How does a small helical protein hold on to a surface made of beta strands? This site on an acyloxyacyl hydrolase from Gammaproteobacteria presents a spread of aliphatic and aromatic side chains, with polar and charged residues in the adjoining loops. A binder has to match both its shape and its mixed chemistry.

The target sequence is: MTHAVKLSIASGIVLAGCMNSMLALAAEDMLDLRVGRLDLSGPGSTMAQVEYRSGVDWAGLRPQLGLFTTNKNAVHLYAGLAYPLRVTNRWSLTPSASIGYYDNGNDIDLGHDIEFYTRLDVSYRINDAVQFAVGIAHISNADLGEHNPGAEAAYLGFTFDL

The starting design, a minibinder of 72 residues, is: DDDDDDDDDDDIIIIFLKIGSAALQEADGNDDDDKEFKKLMYDSLKFFYESSKNPRVKKEFEKLMALLKEQQ

Here is the predicted structure of the unmutated complex.
Amino acid sequence: MTHAVKLSIASGIVLAGCMNSMLALAAEDMLDLRVGRLDLSGPGSTMAQVEYRSGVDWAGLRPQLGLFTTNKNAVHLYAGLAYPLRVTNRWSLTPSASIGYYDNGNDIDLGHDIEFYTRLDVSYRINDAVQFAVGIAHISNADLGEHNPGAEAAYLGFTFDL
Amino acid sequence: DDDDDDDDDDDIIIIFLKIGSAALQEADGNDDDDKEFKKLMYDSLKFFYESSKNPRVKKEFEKLMALLKEQQ
Repeated sequence: MTHAVKLSIASGIVLAGCMNSMLALAAEDMLDLRVGRLDLSGPGSTMAQVEYRSGVDWAGLRPQLGLFTTNKNAVHLYAGLAYPLRVTNRWSLTPSASIGYYDNGNDIDLGHDIEFYTRLDVSYRINDAVQFAVGIAHISNADLGEHNPGAEAAYLGFTFDL
Repeated sequence: DDDDDDDDDDDIIIIFLKIGSAALQEADGNDDDDKEFKKLMYDSLKFFYESSKNPRVKKEFEKLMALLKEQQ
């Protein structure tokens, strides 16, 4: 890939950021931090997650990019779409779906390196800059592998408006 | 299991909980809707506190849960 392609991608991100600022009445870029448990029905592991959610709004859909790790050295790098639904002035419900790369380390073997990560978050806006959230998730390879055991996760955390 | 390899993940979680504590203290939220939020937050923290094994991580959960009890 040439420098011109990288520069075009970077320019597109900057332009989207500028247009997003012009549309600040709609959405903000957000940084999500979560802690929780992976593999709730098994031995389980402690999970930490960081996620960027773009303020770009495609008919309610918001791109997201994130990473979780566990204390058993699992790593999941994922990208996807979130659909935030404001229920009240303070409460929101956010389903999302992502696809990513999973390295199990010493954690549950999910049967394939490519895993789908589907989530449902409930969040409460504490102030103009911060929300608290809890969520549940399912991660599986959707039968891309010979084995698809799947796992459930639950987590809590904070979302910061950027 | 191994002595060193999950300390980095635990340190990240501890930093996360400290950031959350600071954010909650900045929250100035004192409206009536906060009661349901604080109960949800407390119950969620308790759930993960009970499954945590690292004493340093458990201590940070306890500090944040105590902060919530002071407010509700």

All structures and outcomes here are computed rather than measured, with each verdict on binding drawn from a predicted interface. Each round changes the binder and compares it with the parent sequence, meaning the best design so far.

I'm worried F48L might wreck binding. Should I be?

No, predicted binding is about the same, and the parent sequence stays. In the binder's second helix, F48 lies against target G36, R37, A154, Y155 and L156. Leucine keeps target G36 and L156 and picks up V35, which suggests that a smaller hydrophobic side chain can serve here.

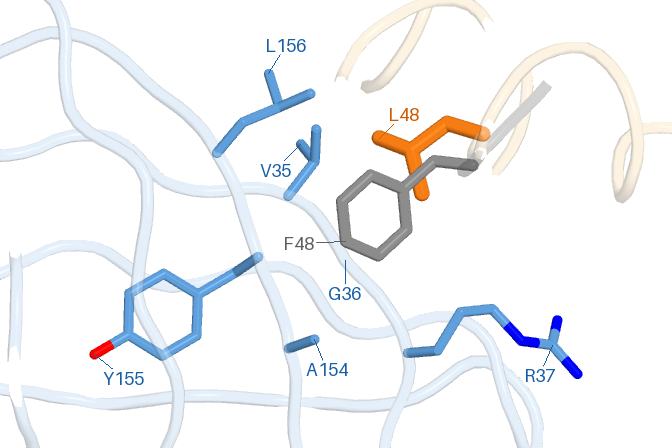
F48L is shown with the old side chain in gray, the new one in orange, and target V35, G36, R37, A154, Y155 and L156 in blue. The close-ups each come from a single predicted structure, whose polar contacts are dashed; the text follows the consensus of the predictions, so the two can differ.

Could you say whether the binder attaches better after S44D?

No, it is predicted to attach far less well, and the change is dropped. S44, in the second helix, only grazes target V134 and L156. With aspartate, the binder cannot be placed reliably on the target. A likely reason is the cost of taking a charge out of water and setting it beside hydrophobic side chains.

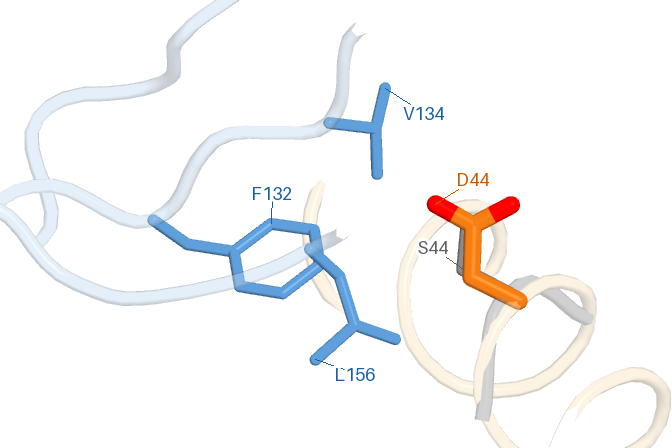
S44D is overlaid on the parent's pose near target F132, V134 and L156.

Does the variant with D8Q, A23L and D34E retain less affinity than the parent sequence?

No, it is predicted to hold more, and all three changes are carried forward. In the first helix, A23 scarcely reaches target N127 and V130, whereas leucine rests on V130 and F158. Binder position 8 has no lasting contact either way. In the second helix, D34E trades a hydrogen bond to target Y124 for faint contact with R90 and Y124. The added hydrophobic packing is a plausible source of the gain, though A23L is never tested alone.

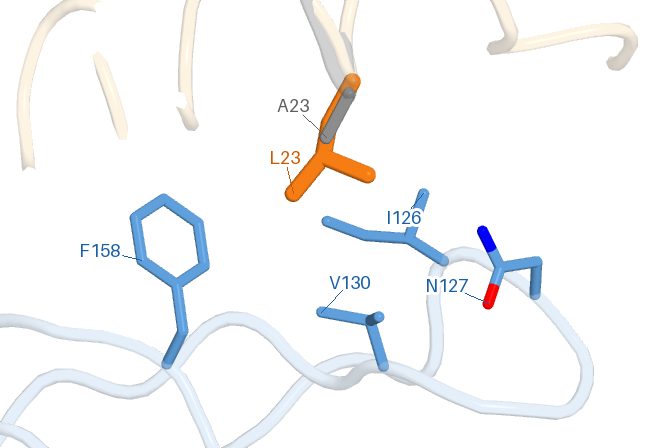
A23L appears with target I126, N127, V130 and F158, with the old binder overlaid on the new pose.

Would D5P, F47M and S51V together be a step backward?

Yes, modelled binding worsens greatly, and none is kept. Binder position 5, in a loop, makes no steady contact before or after. In the second helix, F47M gives up a light touch on target L40 and A154, while S51V loosens the packing against target R37. These modest losses do not fully explain so large a fall, and no single change can be blamed.

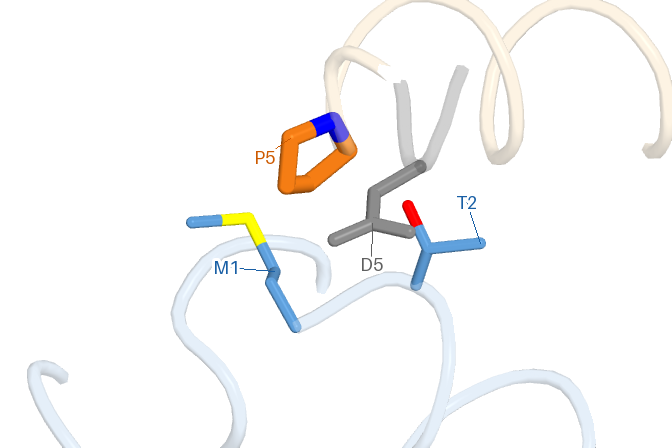
D5P is shown with target M1 and T2.

Should I worry that L45W might spoil binding?

Yes, binding is predicted to worsen, so leucine stays. Both side chains reach from the second helix to target L156. Elsewhere, binder E36 and S44 gain contact with target W91 and V134, respectively, while binder S51 loses target R37. The bulky indole may shift how the helix sits, although the contacts alone do not explain the loss.

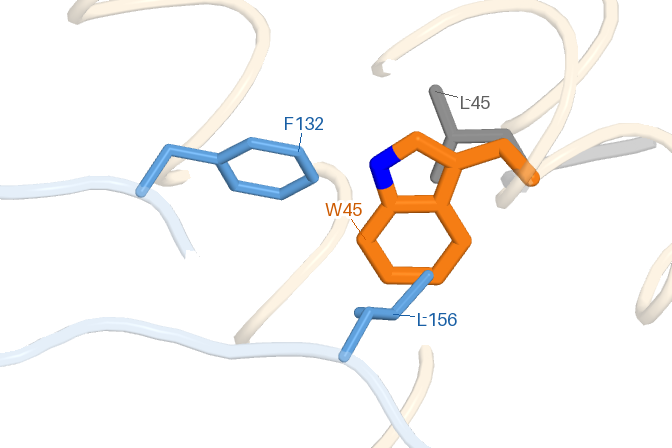
L45W is shown beside target F132 and L156.

After E26L, D28M and F37K, does the binder attach better than before?

No, it is expected to attach far less well, and the set is discarded. In the parent sequence, E26 in the first helix hydrogen-bonds to target N127, and the binder's loop residue D28 has no regular partner. F37, in the second helix, nestles among target W91, Y124, I126 and F132. The variant has no dependable placement. A charge in that largely aromatic patch could be responsible, but so could the removal of the hydrogen-bonding glutamate.

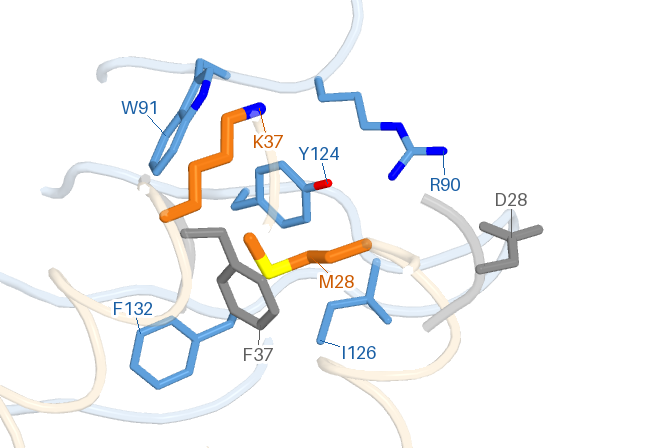
F37K and D28M are overlaid on the parent's pose with target R90, W91, Y124, I126 and F132.

Does the D9Q variant have less affinity than the parent sequence?

No, its computed affinity is higher, and it becomes the parent sequence. In the first helix, D9 touches only target N71. Glutamine keeps that contact, adds target T46 and T70, and forms hydrogen bonds with T69, including its backbone. Its longer reach and its amide, which can both donate and accept hydrogen bonds, appear to suit this polar patch.

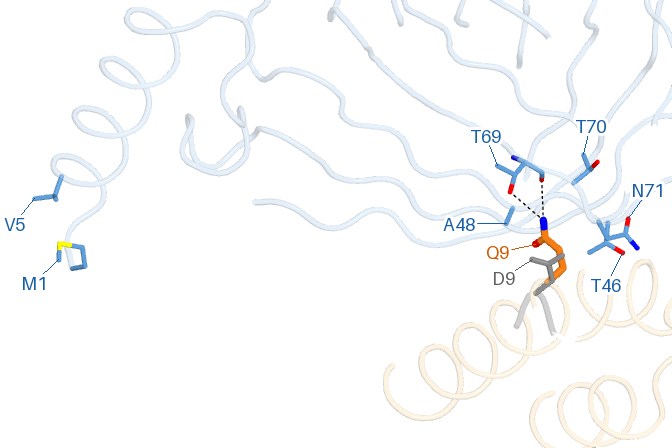
D9Q is shown with target T46, A48, T69, T70 and N71.

Would combining D33Q, E36D and F37R set this binder back?

Yes, predicted binding is far worse, and the parent sequence stands. All three sit in the second helix. D33 skims target T88, R90, W91 and Y124, and E36 brushes W91, while F37 is seated against target W91, Y124, I126 and F132. No trustworthy bound arrangement emerges for the variant. As with lysine, a charge in place of the binder's F37 ring is the natural suspect, but again it comes with other changes.

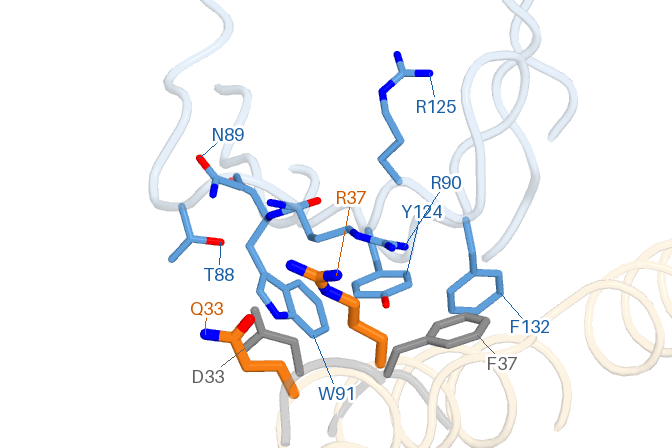
F37R and D33Q are overlaid on the parent's pose near target T88, R90, W91, Y124 and F132.

I'm concerned that G20T might damage binding. Should I be?

Yes, binding is predicted to worsen sharply, so glycine stays. In the first helix, G20 only just meets target F158. Threonine presses against that ring, but binder L23, L45 and S51 lose their respective contacts with target V130, L156 and R37. Glycine probably leaves room for a close approach, whereas a branched side chain props the binder away.

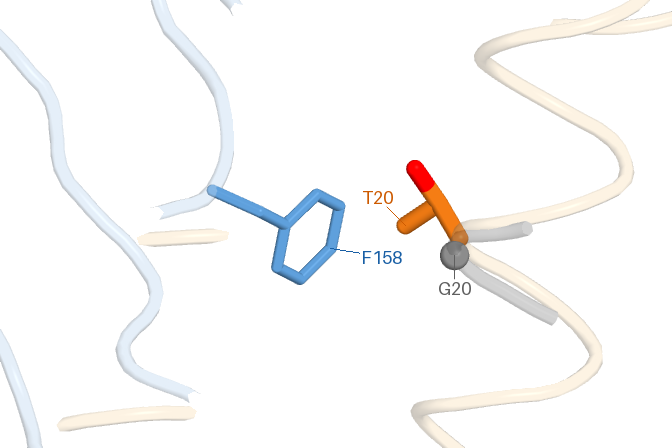
G20T is shown next to target F158.

Could you tell me whether Q9K makes the binder attach better?

No, it attaches less well in the prediction, and glutamine is retained. Lysine still lies along target T69, T70 and N71, but loses the T46 contact and the hydrogen bonds to T69. Since glutamine outperforms both aspartate and lysine, this patch seems to prefer a neutral amide to either charge.

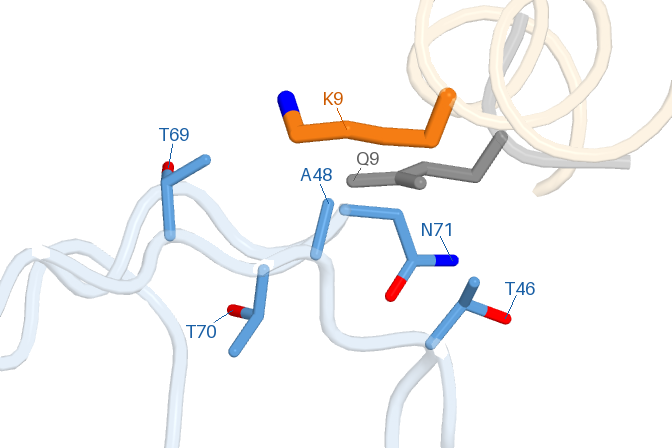
Q9K is shown among target T46, A48, T69, T70 and N71.

Does the E36K variant retain less affinity for the target?

No, its predicted affinity is about the same, and the parent sequence is unchanged. Either side chain at this second-helix position only brushes target W91. Binder D33 gains a hydrogen bond to that tryptophan without evident benefit. Tolerance of a charge reversal suggests that position 36 is peripheral.

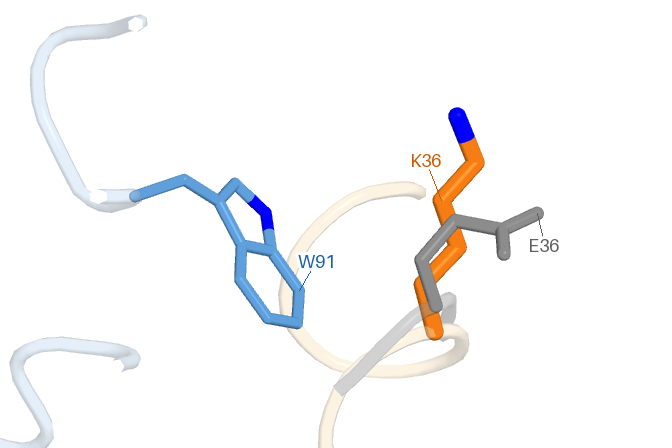
E36K is shown beside target W91.

Would F16T be a step backward for this binder?

No, it is a large predicted step forward, and it enters the parent sequence. In the first helix, F16 covers target V35, L156, G157 and F158, while the smaller threonine meets L33, V35 and F158. Binder D7 gains a hydrogen bond to target N71, and binder Q9 adds packing against target A48 and T69, though binder I13 loses target T46. Removing the ring may let the helix settle more favorably against the polar patch.

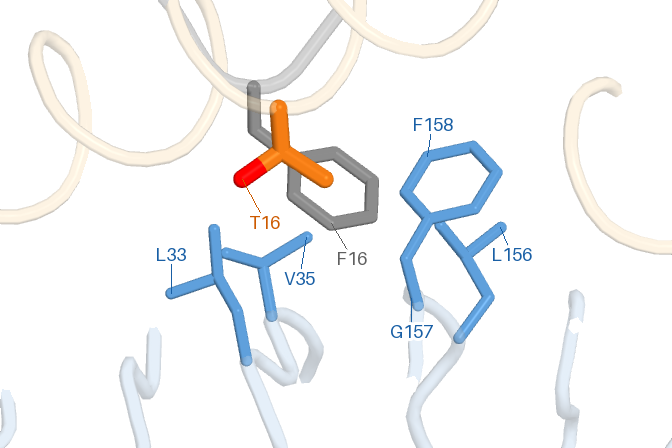
F16T is shown with target L33, V35, L156, G157 and F158.

Is there reason to fear that F37G, L40F and F48M might wreck binding?

Yes, computed binding is far worse, and these second-helix changes are dropped. Glycine at 37 leaves only a trace of contact with target W91 and Y124. Phenylalanine at 40 keeps leucine's target partners, W91, F132 and V134, and adds V122 and Y124. Methionine at 48 meets target V35, G36 and L156, just as leucine does there.

Farther away, binder D5, D6 and Q9 gain hydrogen bonds to target N73, N71 and the T69 backbone, respectively, while the D7 and Q9 contacts gained with F16T disappear. Losing the F37 ring plausibly costs more than a larger neighbor can repay, but this round does not separate the changes.

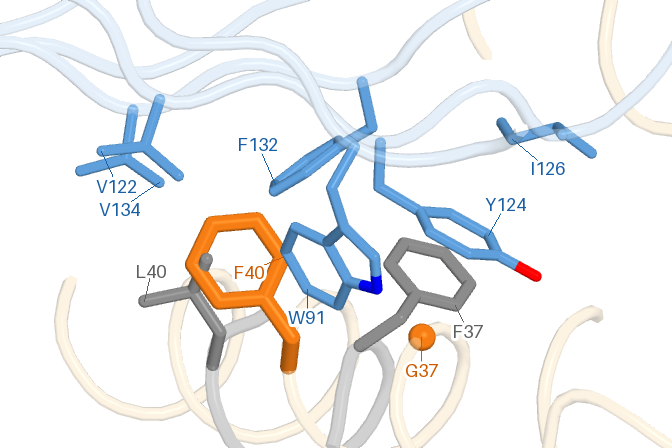
L40F and F37G are shown with target W91, V122, Y124, I126, F132 and V134.

Does the binder attach better after F48Y?

No, it is modelled to attach less well, so phenylalanine stays. Tyrosine keeps the same packing partners and adds hydrogen bonds to the backbone of target A154 and Y155. However, binder Q9 loses packing against target A48 and T69, and binder S51 loses target R37. Accommodating the hydroxyl may shift the binder enough to outweigh the new bonds.

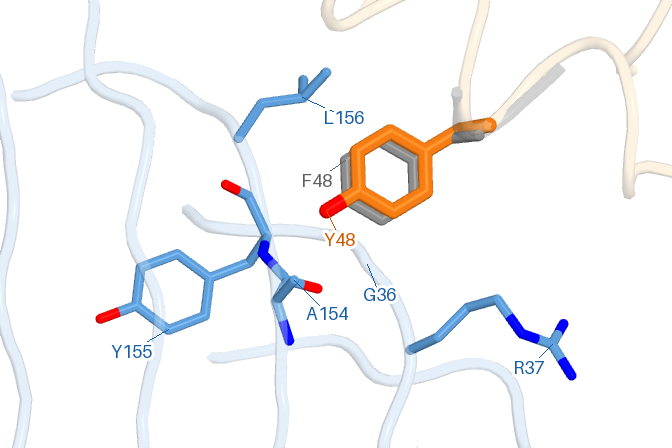
F48Y is shown with target G36, R37, A154, Y155 and L156.

Is less affinity retained with I12M, I13V and D31G?

No, expected affinity is about the same, and the changes are not adopted. In the first helix, position 12 still meets target A48 and position 13 still meets target V35. The binder's loop position 31 has no persistent contact in either form. The two helix positions appear to accept some variety among hydrophobic side chains.

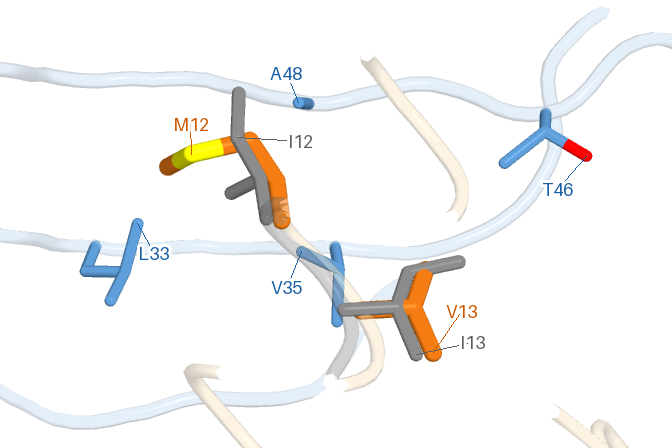
I12M and I13V are shown with target L33, V35, T46 and A48.

Would K53E be a step backward?

No, the prediction is more like standing still, and lysine remains. Neither side chain at this binder loop position keeps contact with the target, which probably explains why its charge matters little.

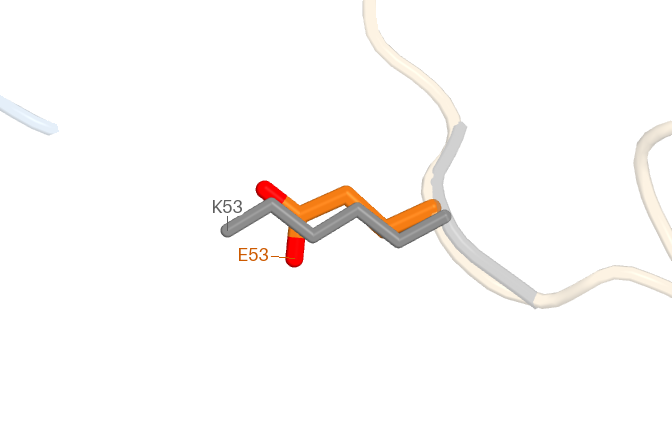
K53E is shown with no target residue near enough to draw.

The best design overall carries D8Q, D9Q, F16T, A23L and D34E. It is predicted to bind far better than the start, and its interface is modelled with confidence.

Its sequence is: DDDDDDDQQDDIIIITLKIGSALLQEADGNDDDEKEFKKLMYDSLKFFYESSKNPRVKKEFEKLMALLKEQQ

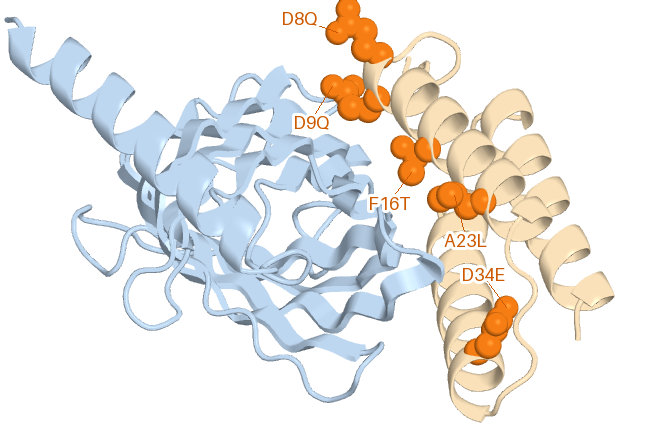
The whole final complex is shown with the target in pale blue, the binder in pale orange, and side chains that differ from the start as orange spheres.

What, then, does this target want from a binder?

Along the binder's first helix, the predictions favor glutamine at 9, hydrogen-bonding to target T69 and the backbone of T70 and N71, with support from the binder's nearby loop residue D7. They favor threonine over phenylalanine at 16, and glycine over threonine at 20. Hydrophobic side chains at 12, 13, 19 and 23 cover target A48, V35, F160, F158, I126 and V130.

Along the second helix, the favored designs keep F37 and L40 against the patch around target W91 and F132, with binder M41 alongside. Leucine at 45 meets target L156, as does either phenylalanine or leucine at 48, and binder S51 rests against target R37.

The predictions argue against aspartate or lysine at binder position 9, aspartate at 44, tryptophan at 45 and tyrosine at 48. Replacing F37 also looks risky, although that evidence comes only from combined changes. Charge is flexible at 36 and 53. Above all, they caution against a new local contact that comes at the expense of the fit elsewhere.